Client: The site on this N-acetylmuramoyl-L-alanine amidase from Negativicutes poses a mixed chemical problem: a long loop exposes backbone groups and hydrophobic side chains among charges of both signs, beside helices bearing acidic residues. How does a nanobody match that?

The target sequence is MNRRDFIRLSAAVSLGFNLLPLFPLAKAAASPRIEGWEPPIYRRFLQFTEYEKRPGTDRIVIHNTGFPTDKDSTAAEIHEFHQKNNGWAGIGYHYLIRKNGMIEQGRRPGMIGAHAYHYNKTSIGICLAGNFNLGQPTKEQLDSLKLLTAWLCEKYHLDPMKKGVIVGHRDLNDTDCPGDNLYSRLPKIRRYCRDFEH

The starting nanobody is QLQLQESGPGLVKPSETLSLTCTVSGGSINNEDYYWSWIRQPPGKGLEWIGHIVGSEYTFYNPSLKNRVTISVDTSKNQFSLKLSSVTAADTAVYYCARFRFGRLRPVSRGQGTLVTVSS

Consultant: Every structure and binding outcome discussed here is computed, not measured. With each chain numbered sequentially, binder framework residues Leu47 and Trp49 pair their backbones with target Glu35. CDR2 follows that loop to Arg43, while CDR3 spans target Ile34, Trp37 and the helix around Ser144.

Client: Take R104E/R106S. Binder Arg104 forms a salt bridge with target Asp143 but sits near Lys139, and binder Arg106 lies against the like-charged target Arg33.

Consultant: Predicted binding is reduced, so the starting design remains the current lead. Glu104 pairs with target Lys139 but faces Asp143, apparently trading one repulsion for another. Ser106 makes no lasting contact, and binder Tyr58 loses target Arg43.

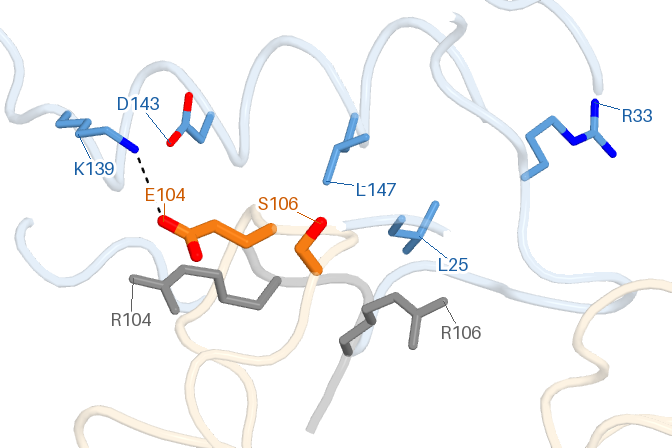
R104E/R106S near target Arg33, Lys139 and Asp143, with old side chains gray, new ones orange and target residues blue. In every panel, a dashed line is a polar contact in that particular model; the text follows the consensus of the predictions, so the two can differ.

Client: What about F60Y/F100Y/F102L? Binder Phe60 grazes target Glu38 and Pro39, Phe100 rests on target Ile34 and Trp37, and Phe102 covers target Pro40, Gly101 and Met102.

Consultant: This is a much poorer predicted binder, with no reliable placement on the target. A hydroxyl at position 100 may suit its hydrophobic neighbors badly, though that substitution is not isolated.

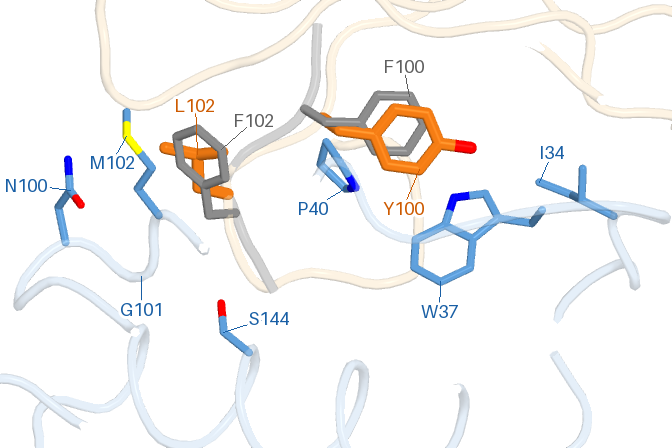
F100Y and F102L with target Ile34, Trp37, Pro40 and Met102.

Client: F100T/G103Y/R106Q changes that same Phe100, the Arg106 beside target Arg33, and Gly103, whose backbone hydrogen-bonds to target Ser144.

Consultant: Predicted binding is greatly reduced, and the geometry is uncertain. Threonine may cover too little hydrophobic surface, or tyrosine may not fit where glycine approaches the helix.

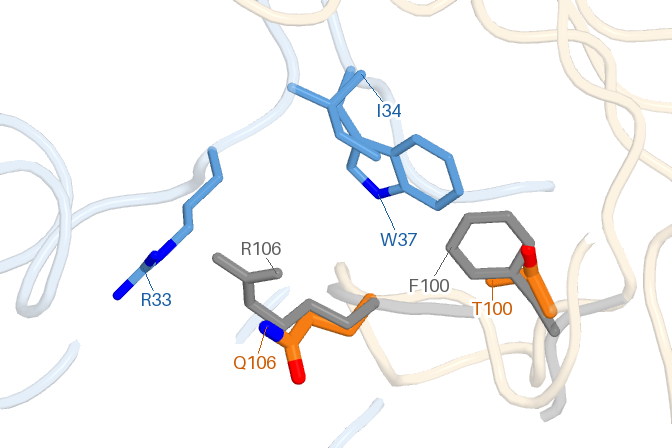
F100T and R106Q overlaid on the earlier pose, with target Arg33, Ile34 and Trp37.

Client: And S37V/E57Y/F100W? Binder Ser37 has no lasting contact, Glu57 hydrogen-bonds to target Tyr42, and the ring on target Ile34 and Trp37 grows.

Consultant: That mutant is a poorer predicted binder, without a dependable pose. Losing the glutamate's hydrogen bond is one possible cause.

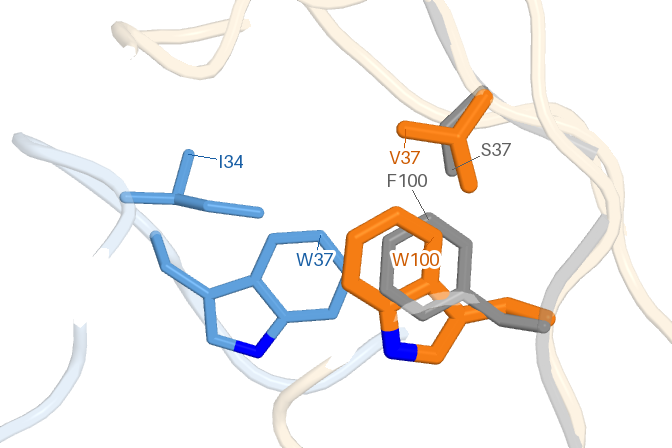
S37V and F100W placed on the earlier pose, with target Ile34 and Trp37.

Client: F60R/F100W pairs that tryptophan with an arginine where Phe60 brushes target Glu38 and Pro39.

Consultant: Predicted binding is essentially unchanged, and neither substitution is kept. Trp100 still meets target Ile34 and Trp37, so a larger ring seems tolerable. Arg60 reaches target Ile41 but nears the positive Arg43, while binder His52 loses its contact with target Trp37 and its bond to Glu38. Gains and losses may cancel.

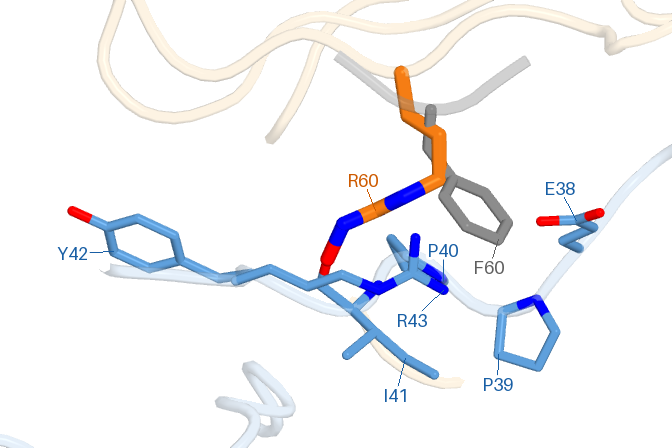
F60R beside the target loop from Glu38 to Arg43.

Client: How does H52L/E57M/F60V fare? Binder His52 touches target Trp37 and Pro40 and hydrogen-bonds to the Glu38 backbone. Glu57 bonds to target Tyr42, and Phe60 skims the loop.

Consultant: It is a far poorer predicted binder, with no trustworthy pose. None of the new side chains can hydrogen-bond, which plausibly matters along a loop with exposed polar groups.

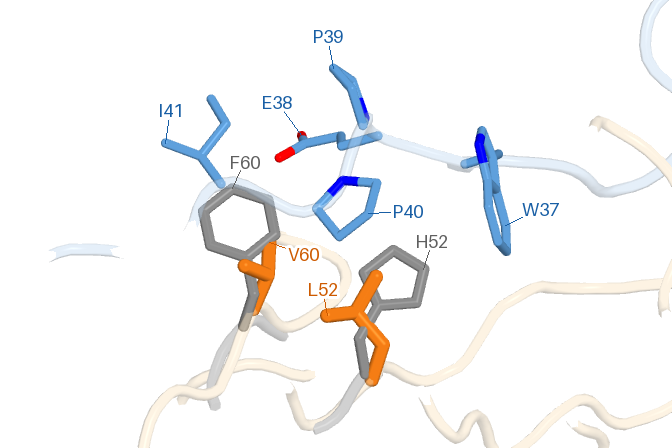
H52L and F60V superimposed on the earlier pose, with target Trp37 through Ile41.

Client: F102L/R106L puts leucines in place of the ring on target Pro40, Gly101 and Met102 and the arginine against target Arg33.

Consultant: Predicted binding stays about the same, so the current lead stands. The binder shifts, leaving Leu102 just grazing target Asn100 and Leu106 grazing target Ser31. Binder Phe60 gains target Tyr42 and Leu105 gains target Phe196, but Tyr58 loses target Arg43. Relief of charge repulsion may help offset the lost packing.

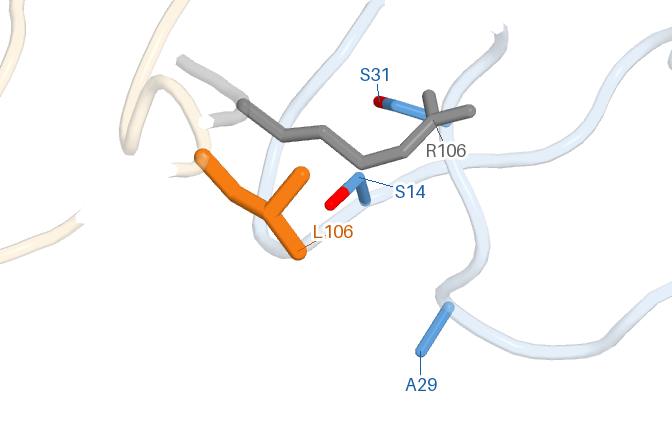
R106L near target Ala29 and Ser31, with the old binder laid onto the new pose.

Client: Consider Y58W/F100M/F102A. Binder Tyr58 lies along target Ile41, Tyr42 and Arg43, hydrogen-bonding to the last, and the phenylalanines cover the patches around target Trp37 and Met102.

Consultant: Predicted binding is reduced, and the new contacts are uncertain. Alanine probably leaves the Met102 patch uncovered, although the other substitutions could contribute.

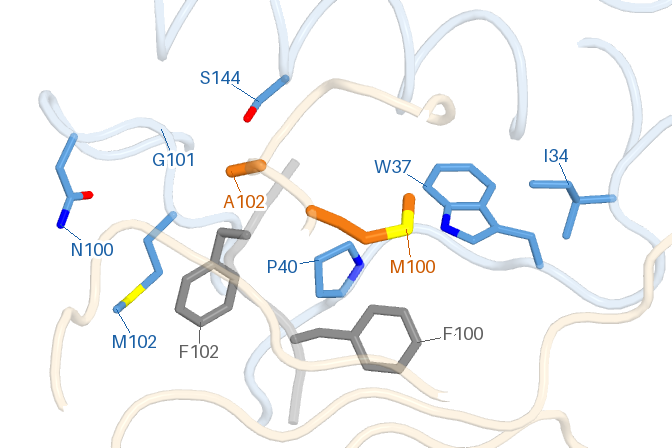
F100M and F102A with target Ile34, Trp37, Pro40 and Met102.

Client: What of Y58W/F102Q, which changes the same contacts with target Arg43 and Met102 but spares binder Phe100?

Consultant: Here predicted binding is sharply reduced, with no clear pose. Glutamine may be too polar for its patch, or tryptophan too bulky beside the loop.

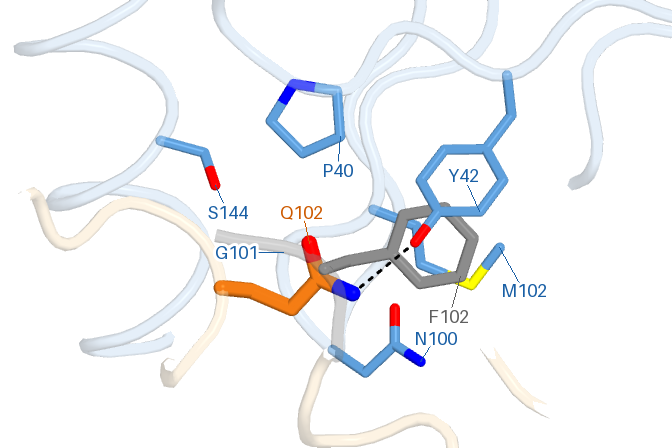
F102Q with target Pro40, Asn100, Gly101 and Met102.

Client: Y58L/F100L replaces the rings on target Ile41 to Arg43 and on target Ile34 and Trp37.

Consultant: The result is a much poorer predicted binder that cannot be placed reliably. Leucine cannot reproduce the tyrosine's hydrogen bond, and at position 100 it may be an inadequate stand-in for a flat aromatic face.

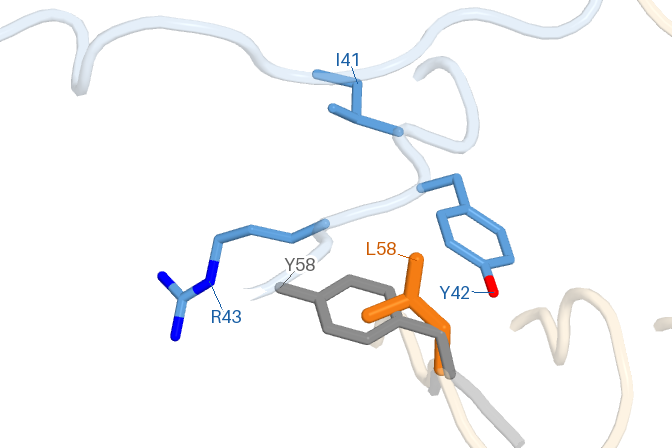
Y58L set onto the earlier pose, with target Ile41, Tyr42 and Arg43.

Client: And R101D/R106L? Binder Arg101 forms a salt bridge with target Glu140, while Arg106 adjoins target Arg33.

Consultant: Predicted binding is greatly reduced, and no pose is convincing. Since R106L is tolerated alongside F102L, suspicion falls on Asp101, which would turn attraction to target Glu140 into repulsion.

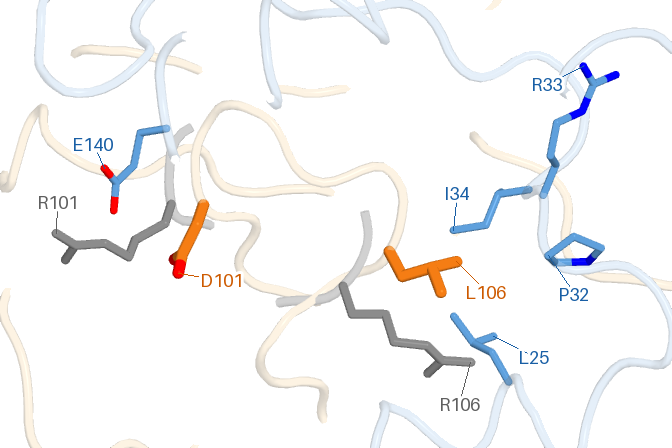
R101D/R106L with target Arg33 and Glu140.

Client: In D33Y/Y58R/F102K, the original Asp33 hydrogen-bonds to target Asn100, Tyr58 bonds to target Arg43, and Phe102 sits on target Met102.

Consultant: This mutant is a far poorer predicted binder, with unresolved contacts. A charged lysine on a largely nonpolar patch could be costly, as could losing the aspartate's bond.

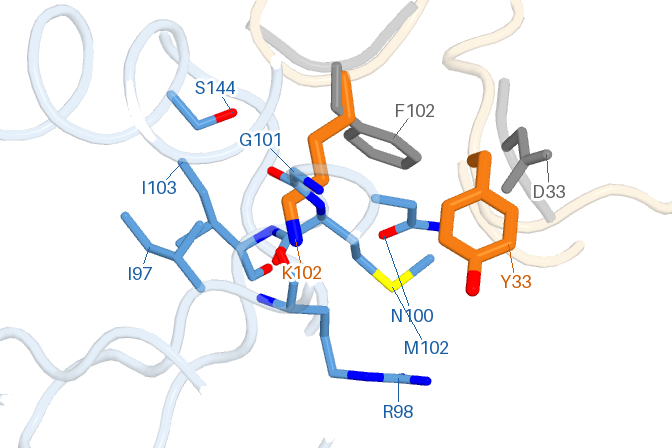
D33Y and F102K overlaid on the earlier pose, with target Asn100, Gly101 and Met102.

Client: Y35M/H52W/F100M changes binder Tyr35 on target Pro40, His52 on target Trp37 and Pro40, and Phe100 on target Ile34 and Trp37.

Consultant: Predicted binding is strongly reduced, leaving no credible arrangement. These rings jointly cradle the loop's hydrophobic stretch, and reshaping them all probably spoils the fit.

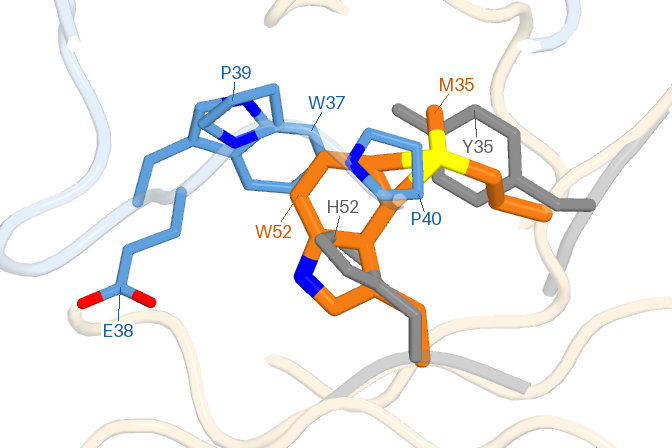
Y35M and H52W placed on the earlier pose, with target Trp37 through Pro40.

Client: What happens with S37R/G55D/G103I? Binder Ser37 and Gly55 have no persistent contacts, and the Gly103 backbone bonds to target Ser144.

Consultant: It is a much poorer predicted binder, again without a reliable pose. Both mutants that enlarge Gly103 fare badly, suggesting little room beside the helix, but both carry other substitutions.

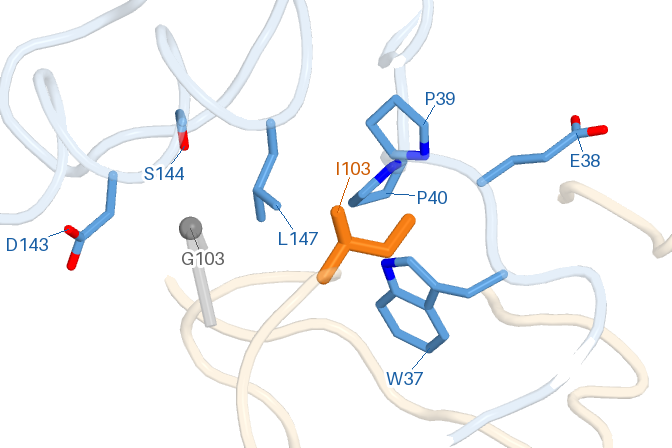
G103I superimposed on the earlier pose, with target Trp37, Asp143, Ser144 and Leu147.

Client: How about Y58R/F60N/R104S? Binder Tyr58 lies along target Ile41 to Arg43, Phe60 grazes target Glu38 and Pro39, and Arg104 pairs with target Asp143 near Lys139.

Consultant: Predicted binding is greatly improved, and this becomes the current lead. In a shifted pose, Asn60 hydrogen-bonds to target Arg43 and the Ile41 backbone, Arg58 rests on target Tyr42, and Ser104 brushes target Leu147. Binder Val54 gains target Pro40 and Met102, and Asn62 bonds to the target Glu35 backbone, although Phe100 loses target Trp37 and Ile39 loses target Ile34. A small amide probably suits the loop's polar edge better than a loosely engaged ring, but the credit cannot be divided among the substitutions.

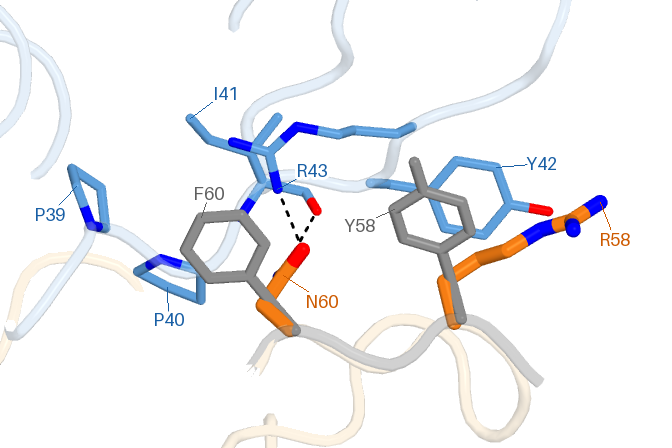
Y58R and F60N with target Pro39 through Arg43, the old binder laid onto the new pose.

Client: On that background, what does F102L/L105R do? Binder Phe102 now covers target Pro40 and Asn100 to Met102, and Leu105 touches target Trp37 and Leu147.

Consultant: It gives a better predicted binder, and both substitutions carry forward. Leu102 keeps target Asn100 to Met102, while Arg105 retains target Trp37 and Leu147 and adds Phe196. The pose moves again, restoring binder Ile39 to target Ile34 but breaking the hydrogen bonds from binder Glu32 and Asn62. Arginine's long chain and flat tip may suit these aromatic neighbors, though its effect is not isolated.

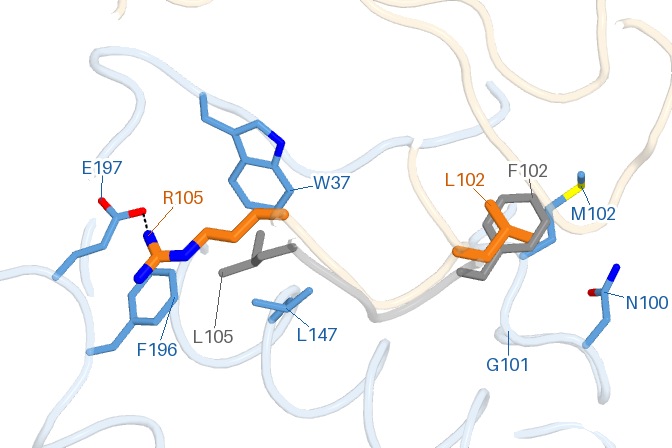
F102L/L105R with target Trp37, Met102, Leu147 and Phe196.

Client: And S56G/R58S/R106V? In the current lead, Ser56 and Arg106 have no stable contacts, and Arg58 rests on target Tyr42 near the like-charged Arg44.

Consultant: Predicted binding is improved, making this the current lead. Ser58 keeps target Tyr42 and hydrogen-bonds to the Arg43 backbone, Val106 meets target Ser31, and binder Pro63 settles against target Glu38. Removing a repelling charge while adding a hydrogen bond probably helps. Gly56 has no steady partner, so contacts explain no role for it.

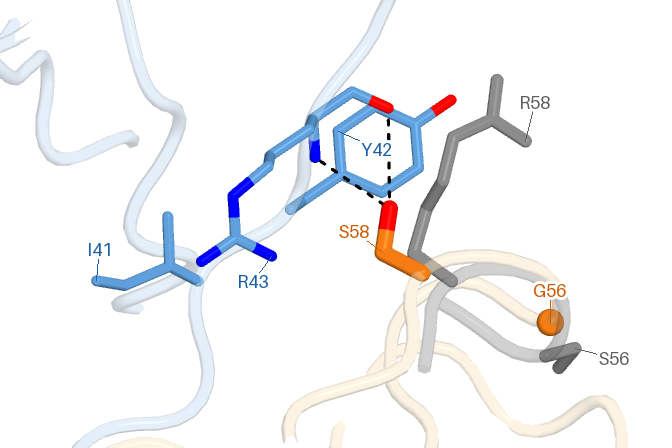
S56G and R58S with target Ile41, Tyr42 and Arg43, the old binder laid onto the new pose.

Client: Which design is best overall?

Consultant: That last mutant, a far better predicted binder than the start, with a confidently modelled interface. It carries S56G/Y58S/F60N/F102L/R104S/L105R/R106V.

Its sequence is QLQLQESGPGLVKPSETLSLTCTVSGGSINNEDYYWSWIRQPPGKGLEWIGHIVGGESTNYNPSLKNRVTISVDTSKNQFSLKLSSVTAADTAVYYCARFRLGSRVPVSRGQGTLVTVSS

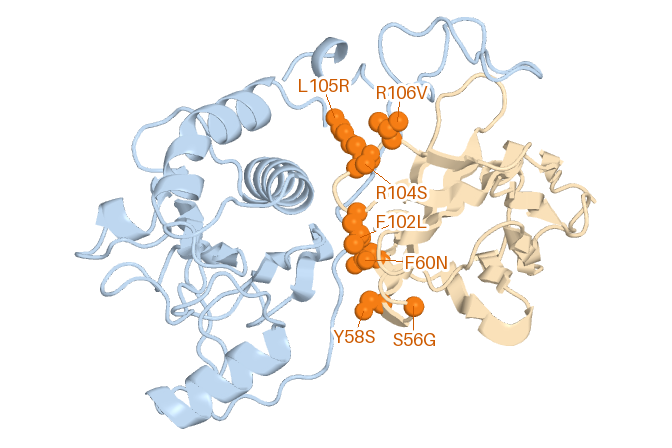
The final complex, with the target pale blue, the binder pale orange and side chains that differ from the start as orange spheres.

Client: So what does this target want from a binder?

Consultant: The predictions favor gripping its long loop through both backbone and side chains. Binder Leu47 and Trp49 pair with the target Glu35 backbone, while Tyr35, Ile39, His52, Val54 and an aromatic residue at 100 surround target Ile34, Trp37 and Pro40. Along target Ile41 to Arg43, they favor small hydrogen-bonding side chains at binder positions 58 and 60, with Glu57 retained for target Tyr42.

In CDR3, they favor leucine or phenylalanine at 102, glycine at 103, a long arginine at 105 reaching target Phe196, and smaller neutral residues at 104 and 106. They disfavor an acid at 101, a polar or tiny residue at 102, bulk at 103, and nonaromatic replacements at 100 or changes to His52. Because the substitutions come in groups, each of these preferences remains an inference.